Substitutions in a minibinder against ribosomal protein uL13

The target was large ribosomal subunit protein uL13 from the Terrabacteria group.

Target sequence: MKTYVAKPREITREWFVVDAAGKPIGRVATRVAAILRGKHKPIFTPNIDTGDHVIIVNAEKVVLTGNKAEEPIYRHSGYPGGLKTTTRGRILETQPAKLMERAVRGMLPHNKLGAQMIQKLKVYAGPDHPHAAQMPKPLEIEA

Starting binder, 81 residues: GGEEEEEEERFAKAFIVILVNDLGGQAETLRELLRKLAALKRDPDASEEEIEDVVEDIRHNLKWIADDAEDLVEAIEFLQQ

The two are predicted to dock like this:
């Protein structure tokens, strides 16, 4: 038997929200990846997605080198919208969220399970997100 | 302005670093998946399901590589402006 299966209705998924502002990107990505994989749960099984949903906000303010003295990517939290005024800048309007998402994705399995896990991640450049109905729990990132 | 350009350039450079690092990890995983597939093909007890699962994993891995390559081109083109 190469796999065993936790019963699907025994898997309950919670929602967490992470504020990335001022946090090292690697620290955020590592913690978020663990939650997406379900490593924080006693029912963790390497071949089954037991993870939770994660919302990341303020991705534009994440610290890239892990040094607290380093400036965030963007100092003006409301200004990513300015990038969408150019034809070549369309990709940049979503780039802070993509950067954070890629950092997390690089820590997930590079297979179909990892593809499932990444779908539970929602990343936002600014401070707001549309998931209030899910009642997400705050998740603290140790700097 | 100069501050906005510096922020965008810093972002694009960081994105390139992250994309290159992700590609490296995916290339390592691809080698592992190919070795696993070869071993399953030699294993008389391997099921068609086991082989198809590895092929599907390779397919997802390659899609992530392609996604990173596309974003890498866009980030490099942005720096050329």
């Amino acid at each position: 038997m190469k796999t065993y299966v936790a019963k699907p209705r025994e898997i309950t998924r919670e929602w967490f929200v992470v504020d990335a502002a001022g946090k090292p990107i690697g620290r955020v990505a590592t913690r978020v990846a663990a939650i997406l994989r379900g490593k924080h749960k006693p029912i963790f099984t390497p071949n089954i997605d037991t993870g939770d949903h994660v919302i990341i906000v303020n991705a534009e303010k994440v610290v890239l080198t892990g040094n607290k003295a380093e400036e965030p990517i963007y100092r003006h939290s409301g200004y990513p919208g300015g990038l969408k005024t150019t034809t070549r800048g369309r990709i940049l309007e979503t780039q802070p969220a993509k950067l954070m998402e890629r950092a997390v994705r690089g820590m997930l399995p590079h297979n179909k399970l990892g593809a499932q896990m990444i779908q539970k991640l929602k990343v936002y450049a600014g401070p707001d997100h549309p998931h209030a109905a899910q009642m997400p729990k705050p998740l603290e990132i140790e700097a | 302005g100069g501050e906005e350009e510096e922020e965008e350039e810093r972002f694009a450079k960081a994105f390139i670093v992250i994309l290159v690092n992700d590609l490296g990890g995916q290339a390592e995983t691809l080698r592992e998946l190919l070795r696993k597939l070869a071993a399953l093909k030699r294993d008389p007890d391997a099921s068609e399901e086991e082989i198809e699962d590895v092929v599907e994993d390779i397919r997802h891995n390659l899609k992530w590589i392609a996604d990173d390559a596309e974003d890498l081109v866009e980030a490099i083109e942005f720096l050329q402006q």

Every structure and binding outcome here was predicted by computation, and none was measured.

Variant 1. We begin with Q26Y/H60T. Binder Q26 lay against target H110, and binder H60 against target N111 and K112. Predicted binding far surpassed that of the starting design. Y26 added target G106, while T60 kept its predecessor's partners. The binder shifted, losing its D22 salt bridge to target R105 but hydrogen bonding to H110 through G25 and N61. A closer fit to that loop may explain the gain, though neither substitution was isolated. This became the parent, the design on which further variants were built.

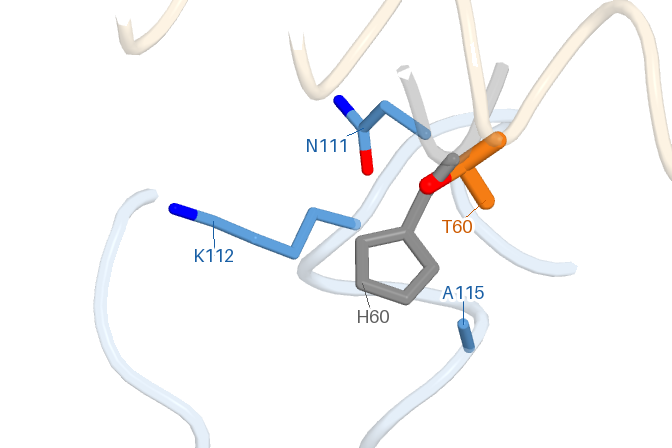
H60T beside target N111, K112 and A115, with the old side chain gray, the new one orange and target residues blue. In every panel, a dashed line is a polar contact in that particular model; some don't hold up in repeat predictions, and the text doesn't count them.

Variant 2. G25F replaced a binder glycine whose backbone hydrogen bonded to target H110. It was predicted to destabilize the complex greatly. F25 rested on H110, but that bond and the one from binder N61 disappeared. The ring probably obstructed a close approach that glycine allowed.

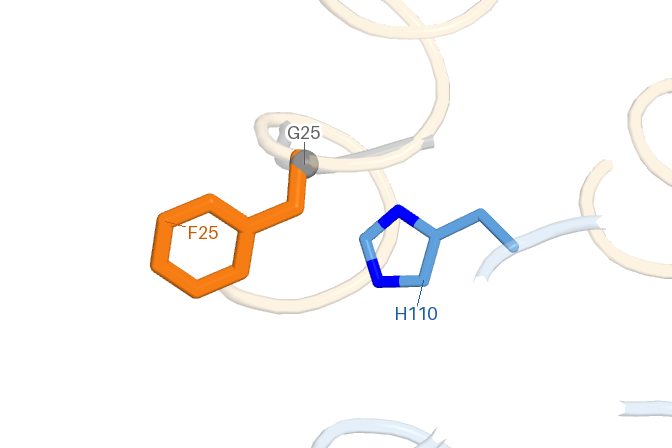
G25F beside target H110, with the old binder laid onto the new pose.

Variant 3. L33Y changed a binder leucine with no consistent target contact. Modelled binding was essentially unchanged, so the parent stayed. Y33 touched and hydrogen bonded to target N111, a reminder that an added contact need not bring a gain.

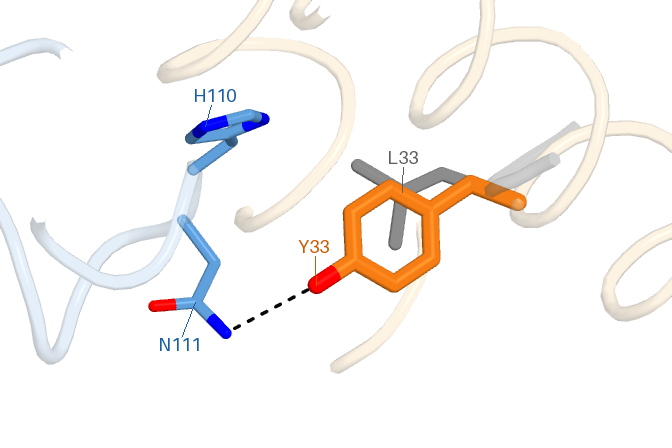
L33Y near target H110 and N111.

Variant 4. K13L replaced a binder lysine that had no regular partner on the target. Predicted binding resembled the parent's. Leucine found no partner either, which likely explains the indifference, and it was not kept.

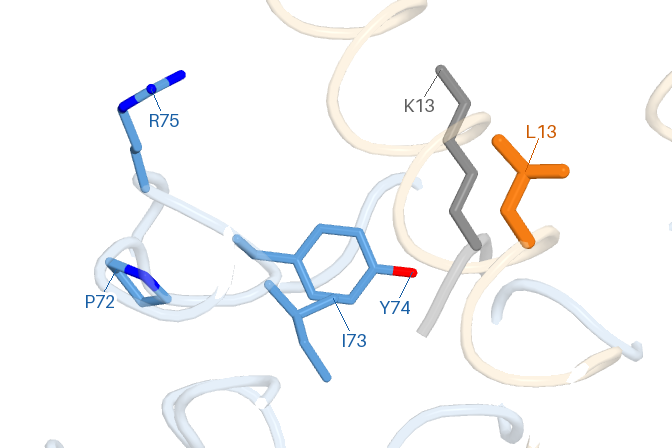
K13L with target P72, I73, Y74 and R75.

Variant 5. E56M altered a binder glutamate that only grazed target K112. It was predicted to destabilize the complex. Methionine also grazed K112, but the binder moved and its N61 lost the hydrogen bond to target H110. A negative charge near the lysine may have helped even without a salt bridge.

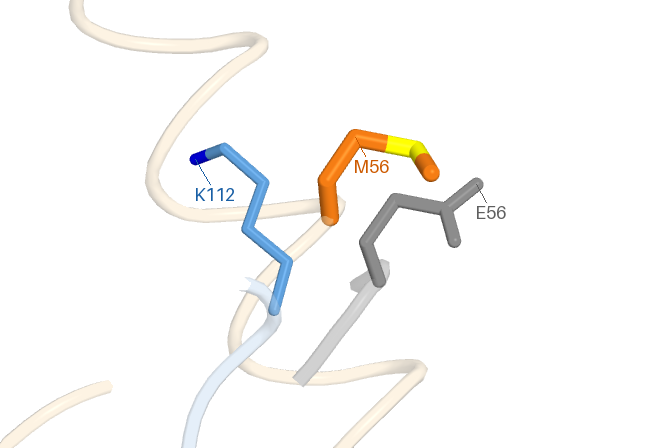
E56M beside target K112.

Variant 6. In L33T/D67V, binder L33 had no lasting contact, while binder D67 formed a salt bridge with target R105. Computed binding was impaired. T33 stayed unengaged, V67 merely brushed target R102 and R105, and binder Y26 left target G106. The missing charge pair is a plausible cause, although valine was not tested alone.

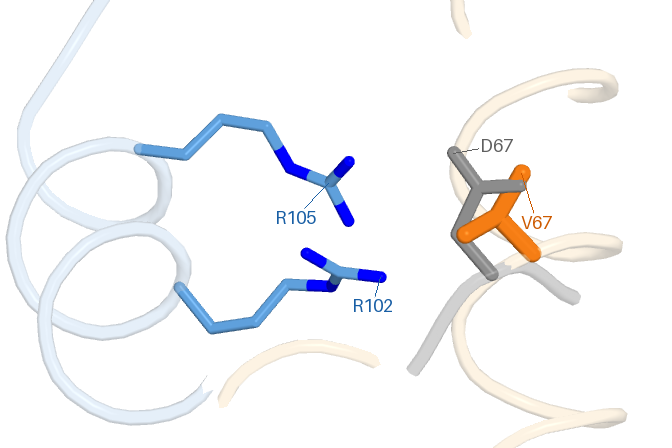
D67V with target R102 and R105.

Variant 7. T29S trimmed a binder threonine that touched and hydrogen bonded to target H110. Predicted binding surpassed the parent's, and this became the new parent. Serine kept both interactions in a shifted pose. The contacts do not explain the gain, though dropping a methyl group may have eased the fit.

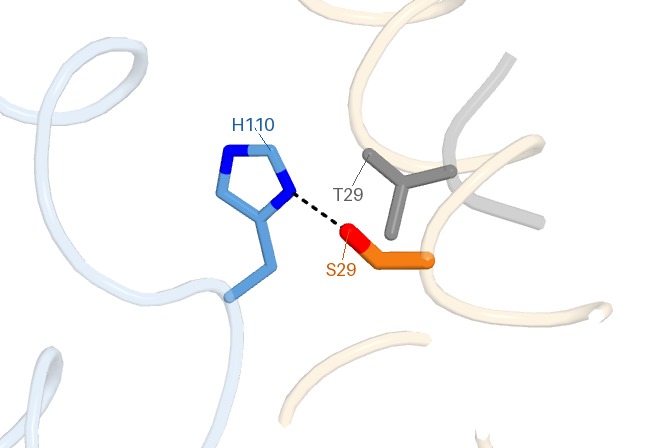
T29S beside target H110.

Variant 8. In W64S/Q81T, binder W64 covered target R105, H110, G114 and A115, and binder Q81 touched target R88. The pair was predicted to destabilize the complex. S64 scarcely reached R105, and T81 made no steady contact. Binder D22 regained its salt bridge to R105, but binder G25 lost its bond to H110. Removing tryptophan's broad surface probably mattered, though Q81T may have contributed.

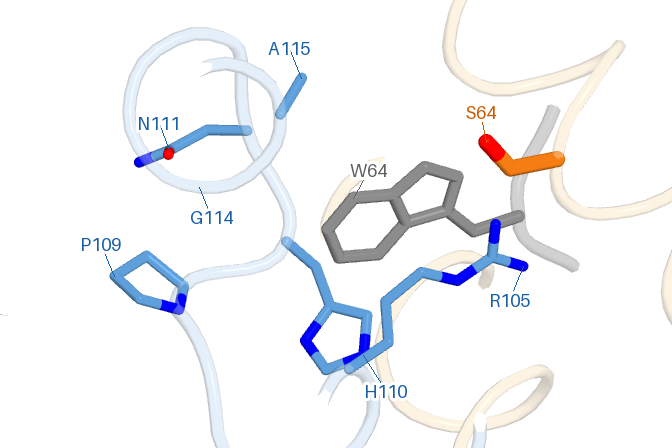
W64S with target R105, P109, H110, N111, G114 and A115.

Variant 9. F15M replaced a binder ring lying against target K98, L99 and R102. Modelled binding was about unchanged, and the parent stayed. Methionine kept K98 and L99 but not R102, suggesting that a flexible hydrophobic side chain could do much of the same work.

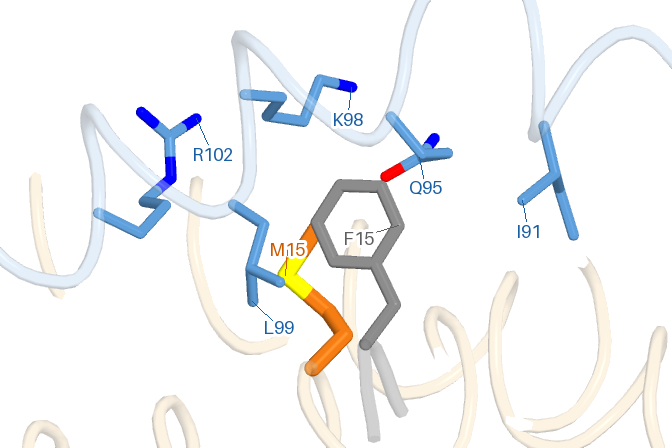
F15M with target I91, Q95, K98, L99 and R102.

Variant 10. In R10Q/I18Y, binder R10 skimmed target L64, E71 and I73, while binder I18 nestled against target L99, R102 and A103. Predicted binding trailed the parent's badly. Q10 settled on L64 and Y18 lost R102, while binder Y26 and D57 lost packing farther away. Tyrosine may have been too bulky against the target helix, but the substitutions were not separated.

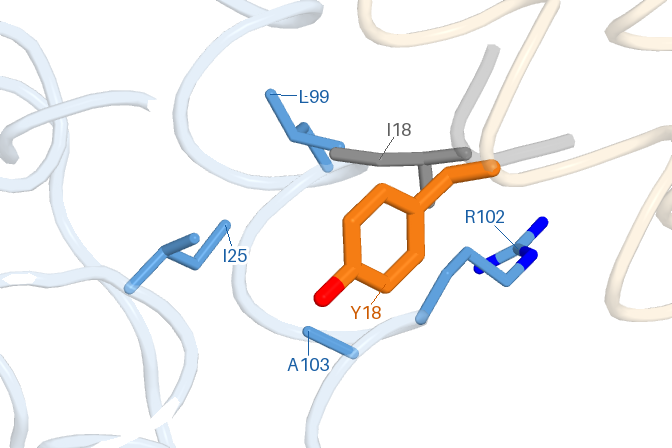
I18Y with target I25, L99, R102 and A103.

Variant 11. R10K/E56W changed the same lightly engaged binder arginine, along with binder E56, which now rested on target K112. The pair was predicted to destabilize the complex. K10 had no regular partner. W56 touched K112, but binder D57 and T60 no longer packed there. As with E56M, losing the acid may have hurt, though R10K could share responsibility.

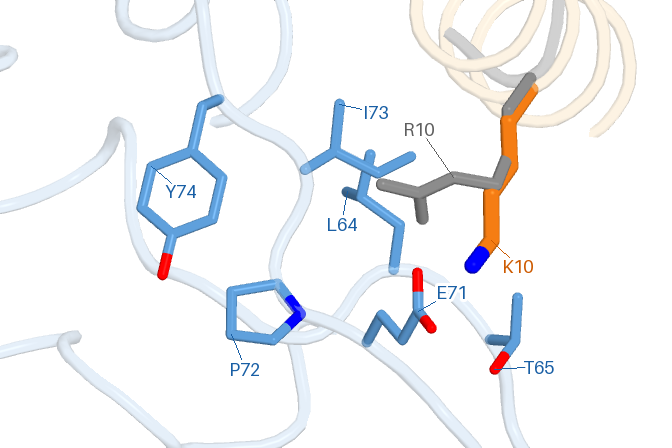
R10K with target L64, T65, E71, P72, I73 and Y74.

Variant 12. In F11K/F15M, binder F11 sat on target L92, Q95, P96 and L99, and binder F15 on target K98, L99 and R102. Computed binding was severely impaired. No reliable pose emerged, so new contacts could not be read. Since F15M alone had been tolerated, the likely cause was lysine's charge on a largely hydrophobic patch.

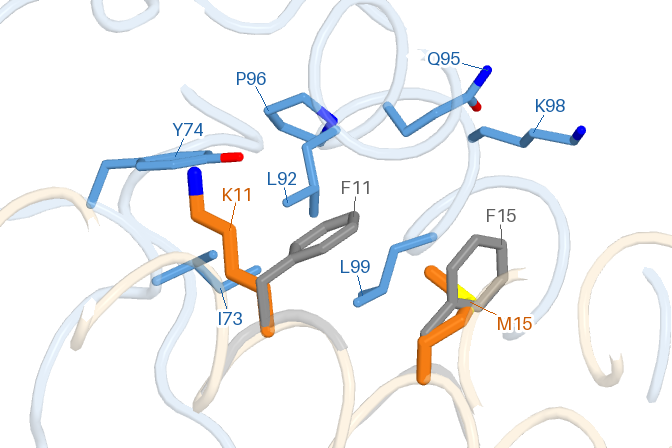
F11K/F15M laid onto the earlier design's pose, with target I73, Y74, L92, Q95, P96, K98 and L99.

Variant 13. D57M/D68M replaced binder D57, which touched target N111 and K112 and hydrogen bonded to the latter's backbone, and binder D68, which formed salt bridges with target R102 and R105. Predicted binding fell far behind the parent's, and the binder's placement was uncertain. Methionine can replace neither polar role well, so either loss, or both, could be responsible.

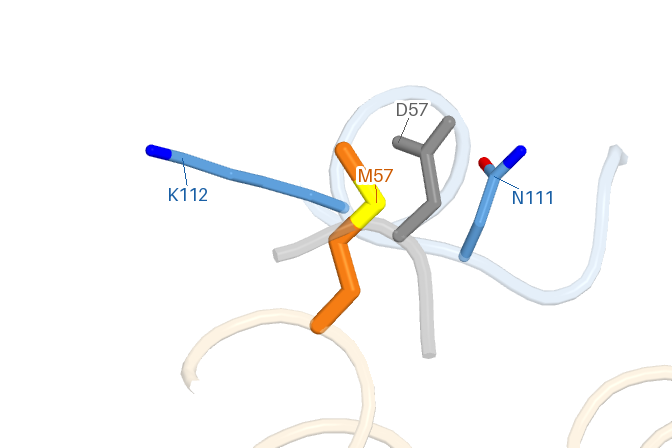
D57M with target N111 and K112.

Variant 14. In D22N/D67E, binder D22 lightly touched target R102 and G106, and binder D67 paired with target R105. The substitutions were predicted to stabilize the complex, and both entered the parent. N22 hydrogen bonded to the backbone of R102, while E67 preserved the salt bridge. Asparagine can donate a hydrogen bond where charged aspartate cannot, which may have helped, but so may glutamate's longer reach.

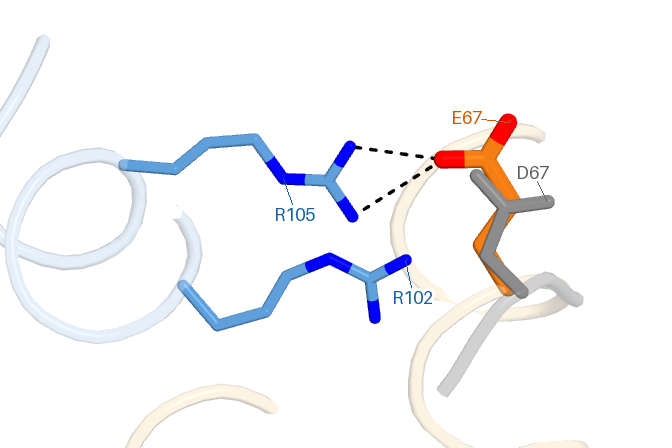
D67E with target R102 and R105.

Variant 15. E8A shortened a binder glutamate lying against target L92. Modelled binding was effectively unchanged, so the parent remained. Alanine still touched L92, suggesting that this contact did not need the acid.

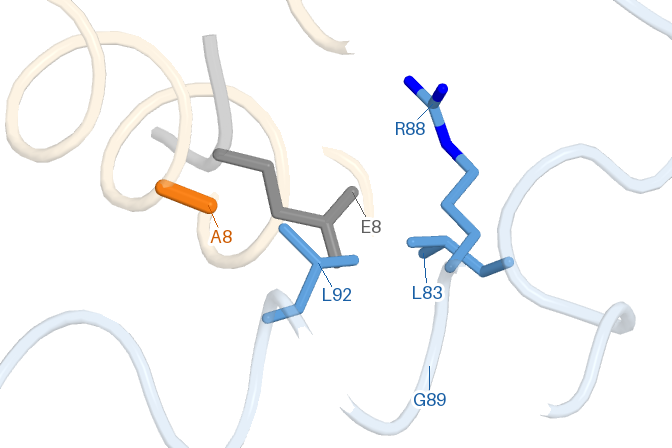
E8A with target L83, R88, G89 and L92.

Variant 16. In E8F/F11W, binder E8 touched target L92, and binder F11 lay on target Q95, P96 and L99. Predicted binding resembled the parent's, and neither was adopted. F8 made no lasting contact, while W11 kept P96 and L99 and traded Q95 for target E60, V62 and L64. The patch apparently had room for a larger ring.

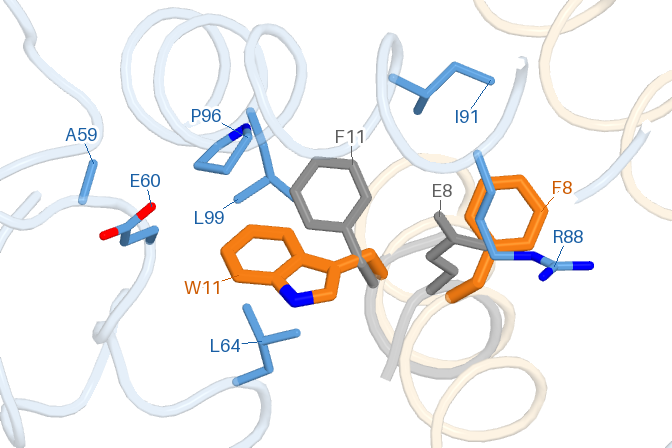
E8F/F11W with target A59, E60, L64, R88, I91, P96 and L99.

Variant 17. D57E lengthened the binder aspartate that touched target N111 and K112 and hydrogen bonded to the K112 backbone. It was predicted to destabilize the complex. E57 retained only N111, and the binder shifted, losing its D53 salt bridge to K112 and its G25 bond to target H110. With charge conserved, the extra length was the likely problem.

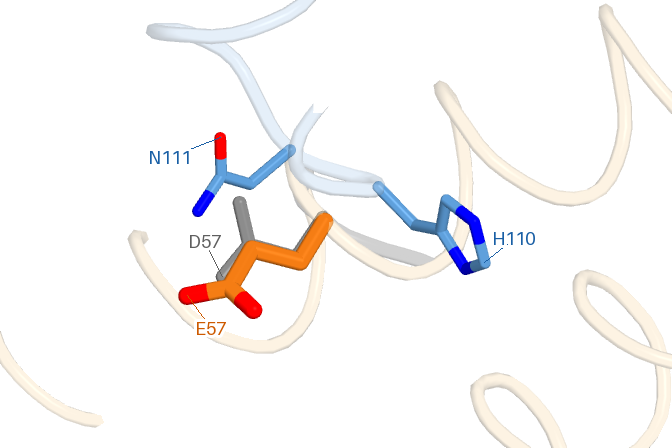
D57E with target H110 and N111, with the old binder laid onto the new pose.

Variant 18. F11Y added a hydroxyl to the binder ring on target Q95, P96 and L99. Computed binding was about the same, and the parent stood. Y11 touched target L64, P96 and L99 and hydrogen bonded to the backbone of target E60. Hydrophobic cover seemed to matter more than the added bond.

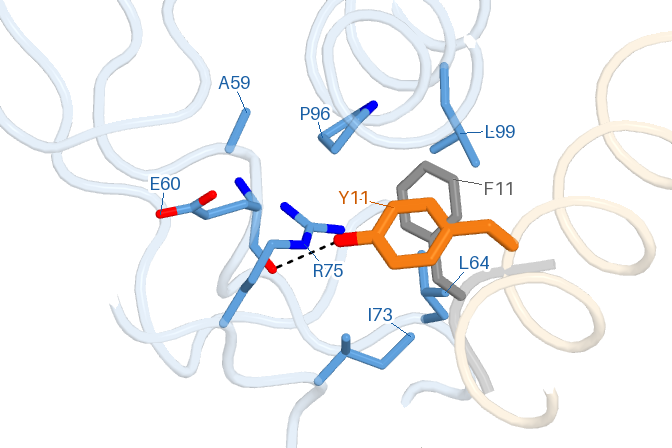
F11Y with target A59, E60, L64, I73, R75, P96 and L99.

The best design overall was variant 14, carrying D22N/Q26Y/T29S/H60T/D67E, with a confidently modelled interface and predicted binding far above the start.

Final sequence: GGEEEEEEERFAKAFIVILVNNLGGYAESLRELLRKLAALKRDPDASEEEIEDVVEDIRTNLKWIAEDAEDLVEAIEFLQQ

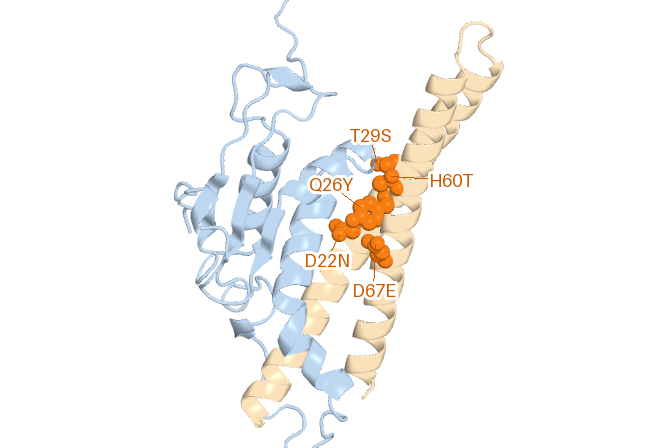
The final complex, with the target pale blue, the binder pale orange and side chains that differ from the start as orange spheres.

So what did this target want? Around target P96, L99 and A103, the predictions favored hydrophobic binder residues: an aromatic at 11, phenylalanine or methionine at 15, and the original isoleucine at 18. At target H110, they favored binder glycine at 25 and serine at 29, with N61 bonding to the loop's backbone and W64 covering the adjoining surface. Y26 and T60 were favored as a pair, as were N22 and E67.

Facing target K98, R102, R105 and K112, the favored binder kept acids at 53, 56, 57, 67, 68 and 71, with aspartate preferred to glutamate at 57. The predictions argued against bulk at binder position 25 and hydrophobic replacement of the acids tested. From paired substitutions, they also cautioned against lysine at 11, tyrosine at 18 and serine at 64. The changes at binder positions 8, 13 and 33 offered no predicted gain.